Researcher: Which surface of the target does this nanobody cover?

Modeller: It lies across two helical stretches of L antigen family member 3, from Anthoathecata, and the loop after the second. The surface mixes hydrophobic and charged side chains. All structures here are computer models, and every effect on binding is predicted by scoring them, not measured.

Researcher: I number each chain sequentially, without an antibody scheme.

The target is: MEDKLFIYELELNVPFPTQRYAEIAYNTLRVDKEPSRGGCRKTISVNKCILTIALKAKEARVLRTASNSIFDHLSLIIETIDRFGPQVSSNS

The starting nanobody is: EVQLVESGGGLVQPGGSLRLSCAASGRTSSIYAMGWFRQAPGQEREFVALIFWKSGTTDYSDSAKGRFTISRDNAKNTVYLQMNSLKPEDTGVYFCAARAVSRTIPYYWGQGTQVTVSS

Computed backbone of the complex, before any changes:
């Protein structure tokens, strides 16, 4: 019944070049201190190369704020992996 | 601004070990991640290891995996690279790098420390 109060939803499915990169993003996001609180639920999971982030909120403005924070964190993680990560050629 | 100073390089025999250090100073609260890169003469700088500052999550190049370990001491704003089972192909200048949360200068580099693996 509380789930009916969280009617504003966003789901992100973020593909990564490797399972290792998806796991790095997962582990980093779950400890970053920019999560939403007070009327927002966040679920993070990883399956193979796909990172899934689900947000549910009681109000649209809360979802927007939580979404912006998640996008900022993803950008930092992706840029860091892309600049500082190994150059991986999957088929050679 | 963030300043990075590497130390711990030197000459070592094949199979030996070295421990590199990189001390960060300045606006260190902005550091998001740190890493190590290396460059051999006539080669492009290549990734060695990465650590995300808050989570402690690490990653390594294929050549480093299983032999090198990156670690951090948050209290000292210092990152380490423990290098074991060194080979001649590990020879090069090792650079510390930092990714800061900054709109103006997001990346910083140290001056490098020489590692030579030779009989």
């Amino acid at each position: 019944m509380e789930d009916k109060l969280f009617i504003y939803e966003l789901e992100l499915n973020v593909p990564f070049p490797t399972q290792r990169y998806a796991e790095i993003a997962y582990n980093t996001l779950r400890v970053d201190k920019e999560p939403s609180r007070g009327g927002c639920r966040k679920t993070i999971s990883v399956n193979k190369c796909i990172l899934t982030i689900a947000l549910k909120a009681k109000e649209a403005r809360v979802l927007r704020t939580a979404s912006n924070s998640i996008f900022d964190h993803l950008s930092l993680i992706i840029e860091t992996i892309d600049r500082f990560g190994p150059q991986v050629s999957s088929n050679s | 601004e963030v300043q990075l100073v590497e130390s711990g390089g030197g000459l070592v025999q094949p199979g030996g070990s070295l421990r590199l250090s990189c001390a960060a100073s300045g606006r260190t609260s902005s550091i998001y991640a740190m890493g190590w890169f290396r460059q051999a003469p006539g080669q492009e700088r290549e990734f060695v290891a990465l650590i995300f500052w808050k989570s402690g999550t690490t990653d390594y190049s294929d050549s480093a995996k299983g032999r090198f370990t990156i670690s951090r001491d948050n209290a000292k704003n210092t990152v380490y690279l423990q290098m074991n089972s060194l080979k001649p192909e590990d020879t090069g200048v090792y650079f510390c790098a930092a990714r800061a949360v900054s709109r103006t200068i997001p990346y910083y580099w140290g001056q490098g420390t020489q590692v030579t693996v030779s009989s």

Each mutant is compared with the baseline, the best design so far. What does T58V in the binder's CDR2 do?

Modeller: It ranks about level, so the baseline stays. The backbone of T58 hydrogen-bonds to target R20, whereas valine has no lasting contact. A new hydrogen bond from binder Y107 to the backbone of target E79 may offset that loss.

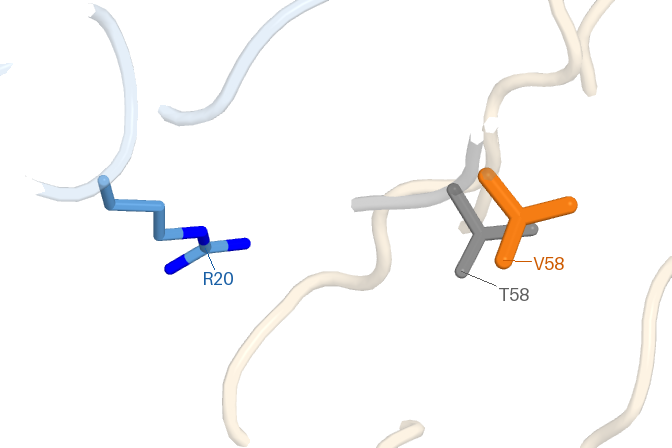
T58V beside target R20, with the old side chain gray, the new one orange and target residues blue. Dashes in these pictures mark polar contacts in a single prediction; the text follows the consensus of the predictions, so the two can differ.

Researcher: What about Y107M in CDR3?

Modeller: It is predicted to improve binding and becomes the baseline. Both side chains rest against target R83 and F84, but flexible methionine may let its neighbours settle better. Binder R99 gains a hydrogen bond to target T80, while a few packing contacts come and go.

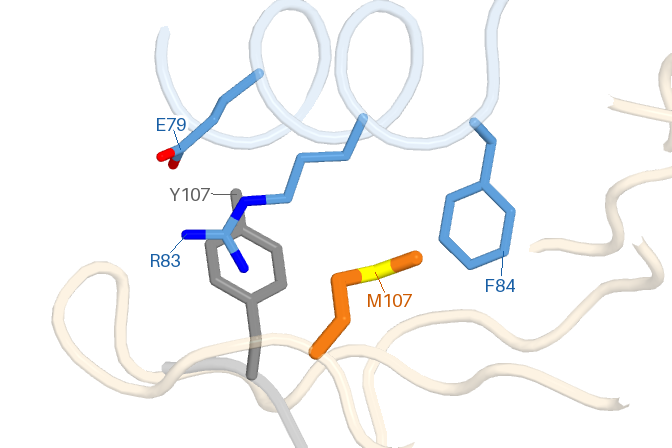
Y107M with target E79, R83 and F84.

Researcher: And R99L/I105T, both in CDR3?

Modeller: Computed binding goes up, and both swaps are kept. Position 99 gives up a salt bridge to target E79 and a hydrogen bond to T80, but leucine lies against target R83 and F84 without putting a positive charge beside R83. Binder T105 now hydrogen-bonds to target E79, and binder Y32 to target H73. This mutant alone cannot divide the credit.

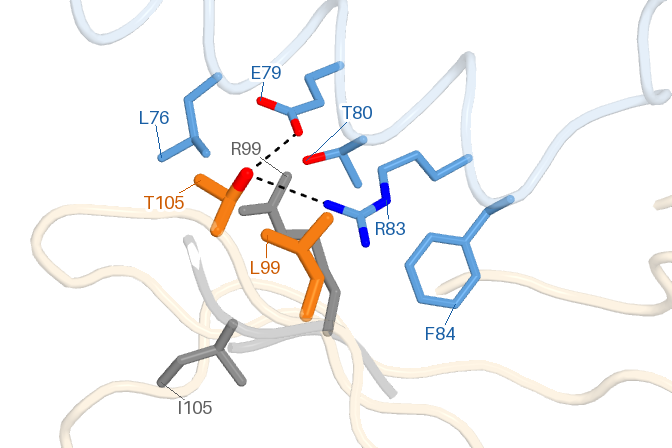
R99L/I105T with target E79, T80, R83 and F84.

Researcher: How does Y32L/F52M, in CDR1 and CDR2, fare?

Modeller: It ranks far lower. L32 retains target L76 but loses H73 and T80, while M52 retains target T80 but loses I24 and I77. The two aromatic rings probably cover more of the helices than their replacements can, though either swap could dominate the loss.

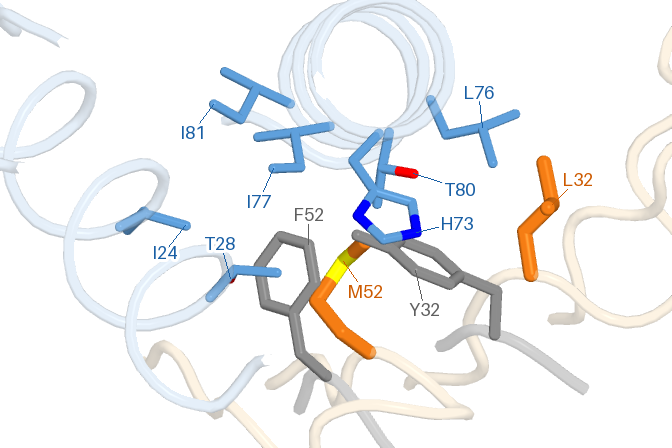
Y32L/F52M with target I24, H73, L76, I77 and T80.

Researcher: What happens with A97W, at the base of CDR3?

Modeller: Computed binding goes down sharply. Alanine sits against target F84, and with tryptophan the binder cannot be placed reliably. There is probably no room for so large a ring.

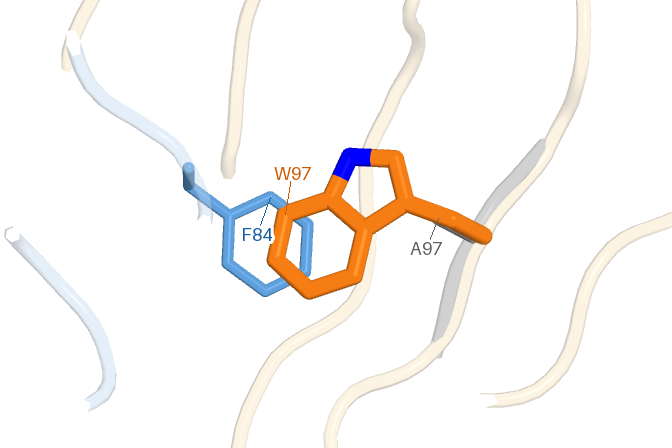
A97W laid onto the earlier design's pose, with target F84.

Researcher: And S55A in CDR2?

Modeller: This mutant is superior by the score and becomes the baseline. Serine touches target V31, while alanine meets target T28, where a small nonpolar group may fit more comfortably. Binder T57 gains a hydrogen bond to that threonine. Target R20 loses its bond to the binder's T58 backbone but gains a salt bridge with framework D62, although the binder's positive K65 also comes close.

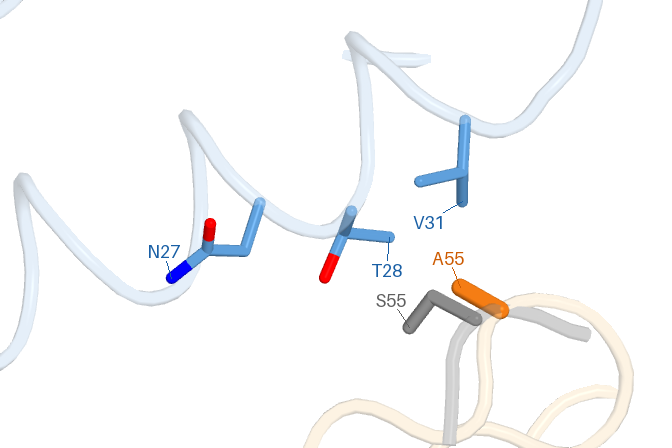
S55A with target N27, T28 and V31.

Researcher: What does T57M do in the same loop?

Modeller: It is predicted to impair binding. Methionine keeps target I24 and reaches N27, but lacks the hydroxyl that bonds to target T28. Binder F52 also loses T28, and the binder's D62 salt bridge goes, suggesting that the longer chain unsettles this region.

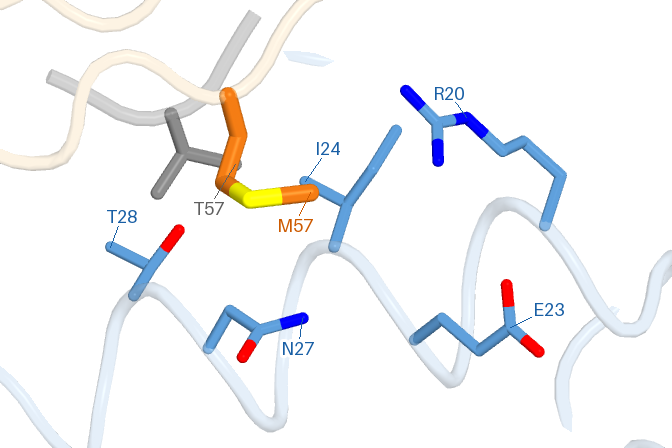
T57M with target R20, I24, N27 and T28.

Researcher: How about R103G in CDR3?

Modeller: Computed binding is essentially unchanged, and the swap is not kept. Neither residue holds a steady contact with the target in this background, which probably explains the tolerance.

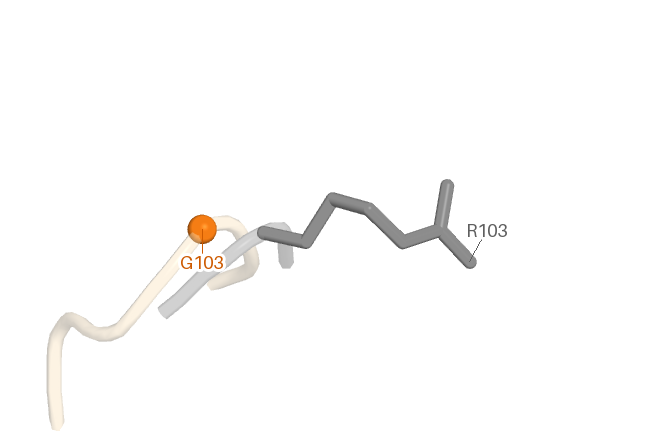
R103G, with no target residue near enough to draw.

Researcher: And F52Q in CDR2?

Modeller: It is far inferior by the score. Phenylalanine spans target I24, T28, I77 and T80, bridging both helices, and the glutamine mutant has no dependable docked position. A polar amide seems a poor substitute for a ring on this largely hydrophobic patch.

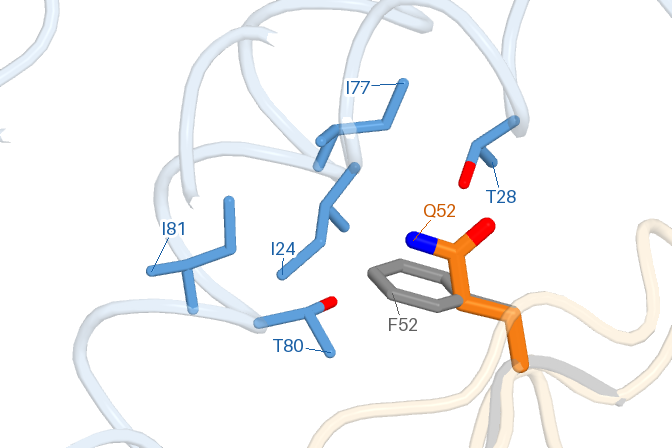
F52Q laid onto the earlier design's pose, with target I24, T28, I77 and T80.

Researcher: What comes of P106G in CDR3?

Modeller: The ranking hardly moves, so proline stays. Either residue only grazes target R83. Binder T105 loses its hydrogen bond to target E79 at no evident cost.

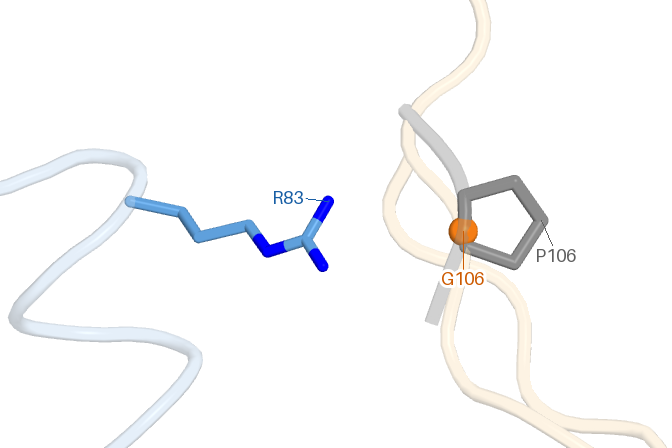
P106G beside target R83.

Researcher: What about T57K in CDR2?

Modeller: Computed binding goes down steeply. Like methionine, lysine touches target I24 and N27 but forfeits the T28 hydrogen bond. Binder F52 loses target T28 and I77, and binder D62 loses target R20. Length again seems unwelcome, and a charge beside hydrophobic packing may add to the cost.

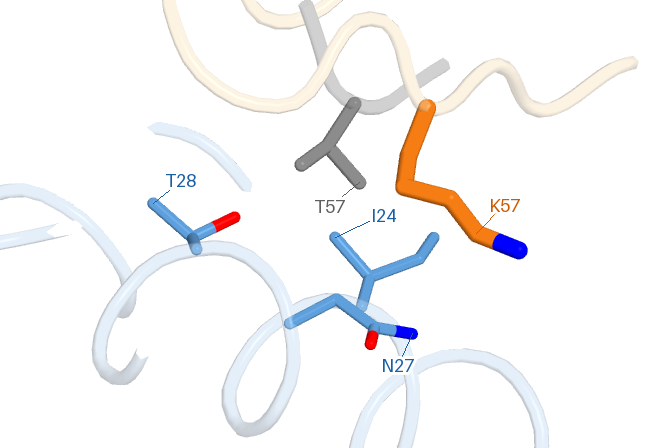
T57K with target I24, N27 and T28.

Researcher: And D59S, further along CDR2?

Modeller: It ranks about the same and is not carried forward. Serine replaces the salt bridge to target R20 with a hydrogen bond and still touches target I24. A neutral polar partner apparently suffices, perhaps because binder D62 also pairs with that arginine.

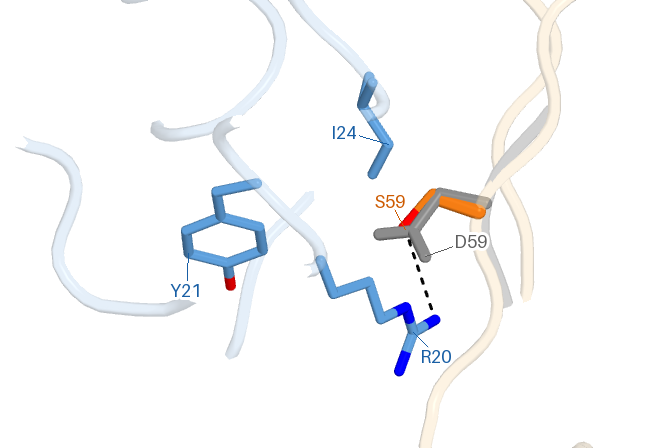
D59S with target R20, Y21 and I24.

Researcher: What does T105I/M107Y, restoring two starting CDR3 residues, do?

Modeller: The pair ranks lower. Isoleucine loses the hydrogen bond to target E79 while packing against target L76 and E79. Tyrosine keeps target R83 and F84 and even adds a hydrogen bond to the R83 backbone, so the contacts alone do not show which swap costs more.

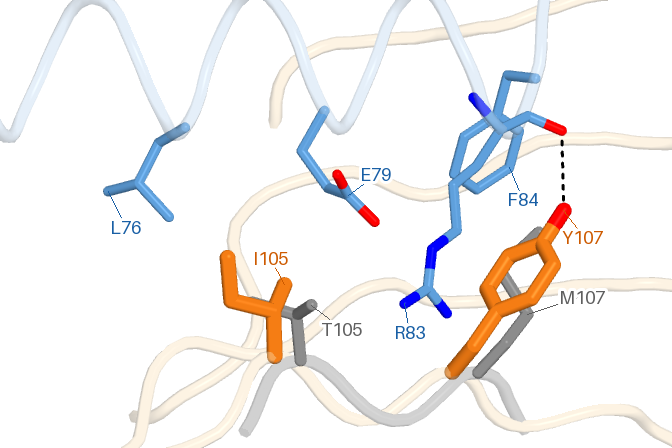
T105I/M107Y with target L76, E79, R83 and F84.

Researcher: How does F52L in CDR2 compare?

Modeller: It is inferior by the score. Leucine keeps target T28 but loses I24, I77 and T80. Being hydrophobic appears insufficient here, as spanning both helices seems to take the ring's breadth.

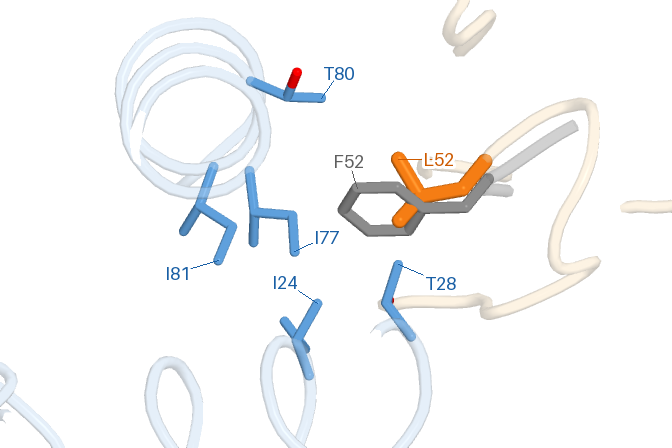
F52L with target I24, T28, I77 and T80.

Researcher: And G35R/T57R, in CDR1 and CDR2?

Modeller: Together they are predicted to impair binding severely, and the binder docks differently. Position 57 leaves target I24 and T28 for D82, G85 and P86, while position 35 brushes target P17 instead of F84. The arginines may not fit the original arrangement, but their effects cannot be separated.

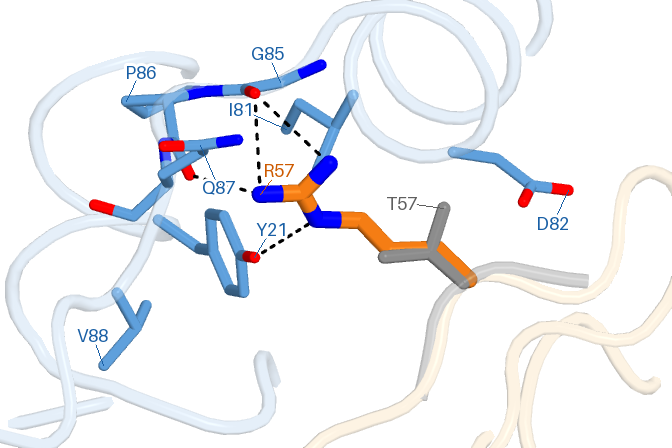
T57R with the old binder laid onto the new pose, showing target D82, G85 and P86.

Researcher: What about T105I alone in CDR3?

Modeller: Computed binding holds steady, and threonine stays. Isoleucine trades the hydrogen bond to target E79 for contact with L76, keeping the backbone bond to target R83. This points to M107Y as the cost in T105I/M107Y. Less directly, it suggests that R99L drives the gain in R99L/I105T.

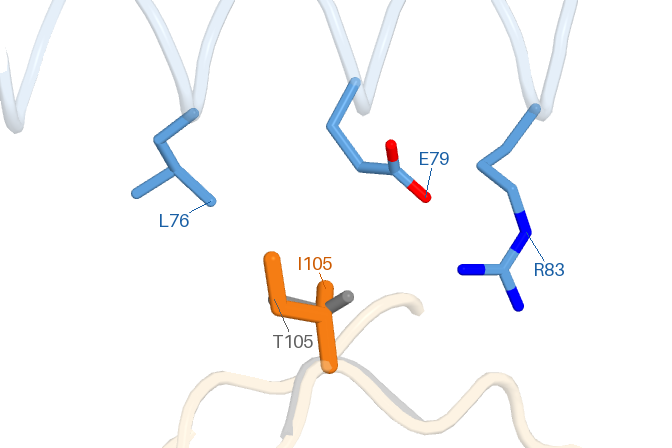
T105I with target L76, E79 and R83.

Researcher: How does Y32G in CDR1 fare?

Modeller: It ranks lower. Tyrosine hydrogen-bonds to target H73 and lies against H73, L76 and T80, whereas glycine scarcely reaches L76. Binder A33 picks up target T80, apparently too little to replace the ring.

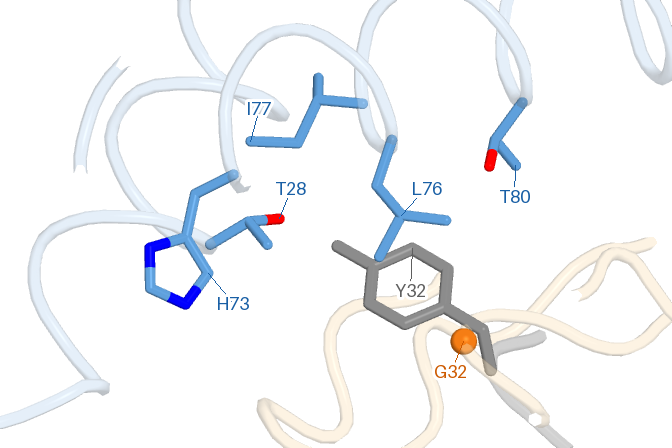
Y32G with target H73, L76 and T80.

Researcher: And Y32F/A33Y in that loop?

Modeller: Computed binding goes far down, with no trustworthy placement of the binder. Phenylalanine lacks tyrosine's hydrogen-bonding hydroxyl, and A33Y adds bulk where alanine just skims target T80 and F84. Crowding is plausible, but neither swap is isolated.

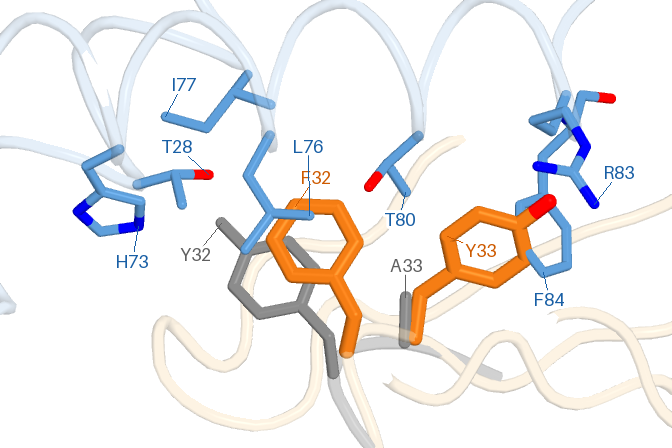
Y32F/A33Y laid onto the earlier design's pose, with target H73, L76, T80 and F84.

Researcher: What does A55L in CDR2 do?

Modeller: It ranks much lower. Leucine still touches target T28, but binder T57 loses its hydrogen bond there, and binder D62 loses its salt bridge to target R20. The extra bulk probably props the loop away from the helix.

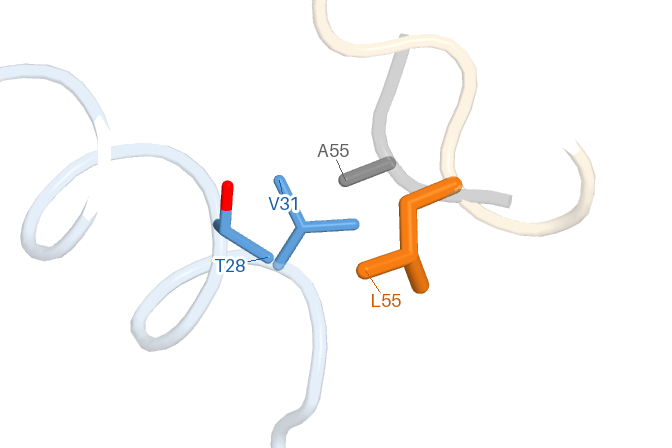
A55L with target T28 and V31.

Researcher: Which design is best overall?

Modeller: The one carrying S55A/R99L/I105T/Y107M. It ranks far higher than the start, and its interface is predicted with moderate confidence.

Its sequence is: EVQLVESGGGLVQPGGSLRLSCAASGRTSSIYAMGWFRQAPGQEREFVALIFWKAGTTDYSDSAKGRFTISRDNAKNTVYLQMNSLKPEDTGVYFCAALAVSRTTPMYWGQGTQVTVSS

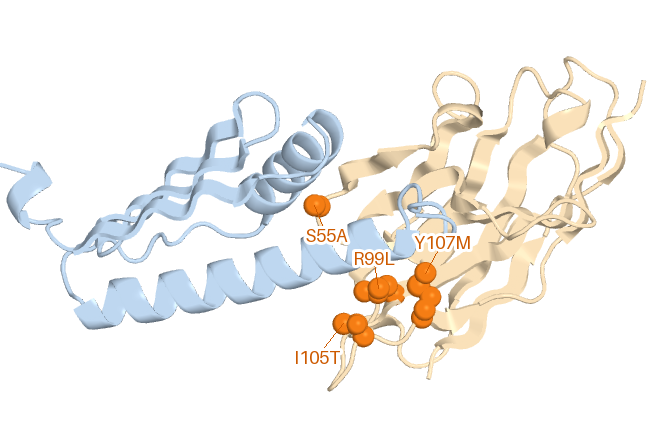
The final complex, with the target pale blue, the binder pale orange and side chains that differ from the start as orange spheres.

Researcher: So what does this target want from a binder?

Modeller: The predictions favor a hydrophobic surround for target F84, supplied by binder F37, F47, L50, A97, L99 and M107, though the first three are never varied. Methionine is preferred to tyrosine at 107, and an uncharged residue at 99 probably suits the nearby target R83.

Across the helices, they favor aromatic rings on the binder: F52 bridging target I24, T28, I77 and T80, and Y32 covering target H73 and L76. Beside target T28, they favor small residues, with alanine at binder position 55 and a hydrogen-bonding threonine at 57. Binder positions 58, 59, 103, 105 and 106 tolerate the swaps tried, so a visible hydrogen bond or salt bridge need not be essential.

For predicted binding, avoid removing the rings at binder positions 32 and 52, adding bulk at 55 or 97, and placing a long side chain at 57, especially a positively charged one.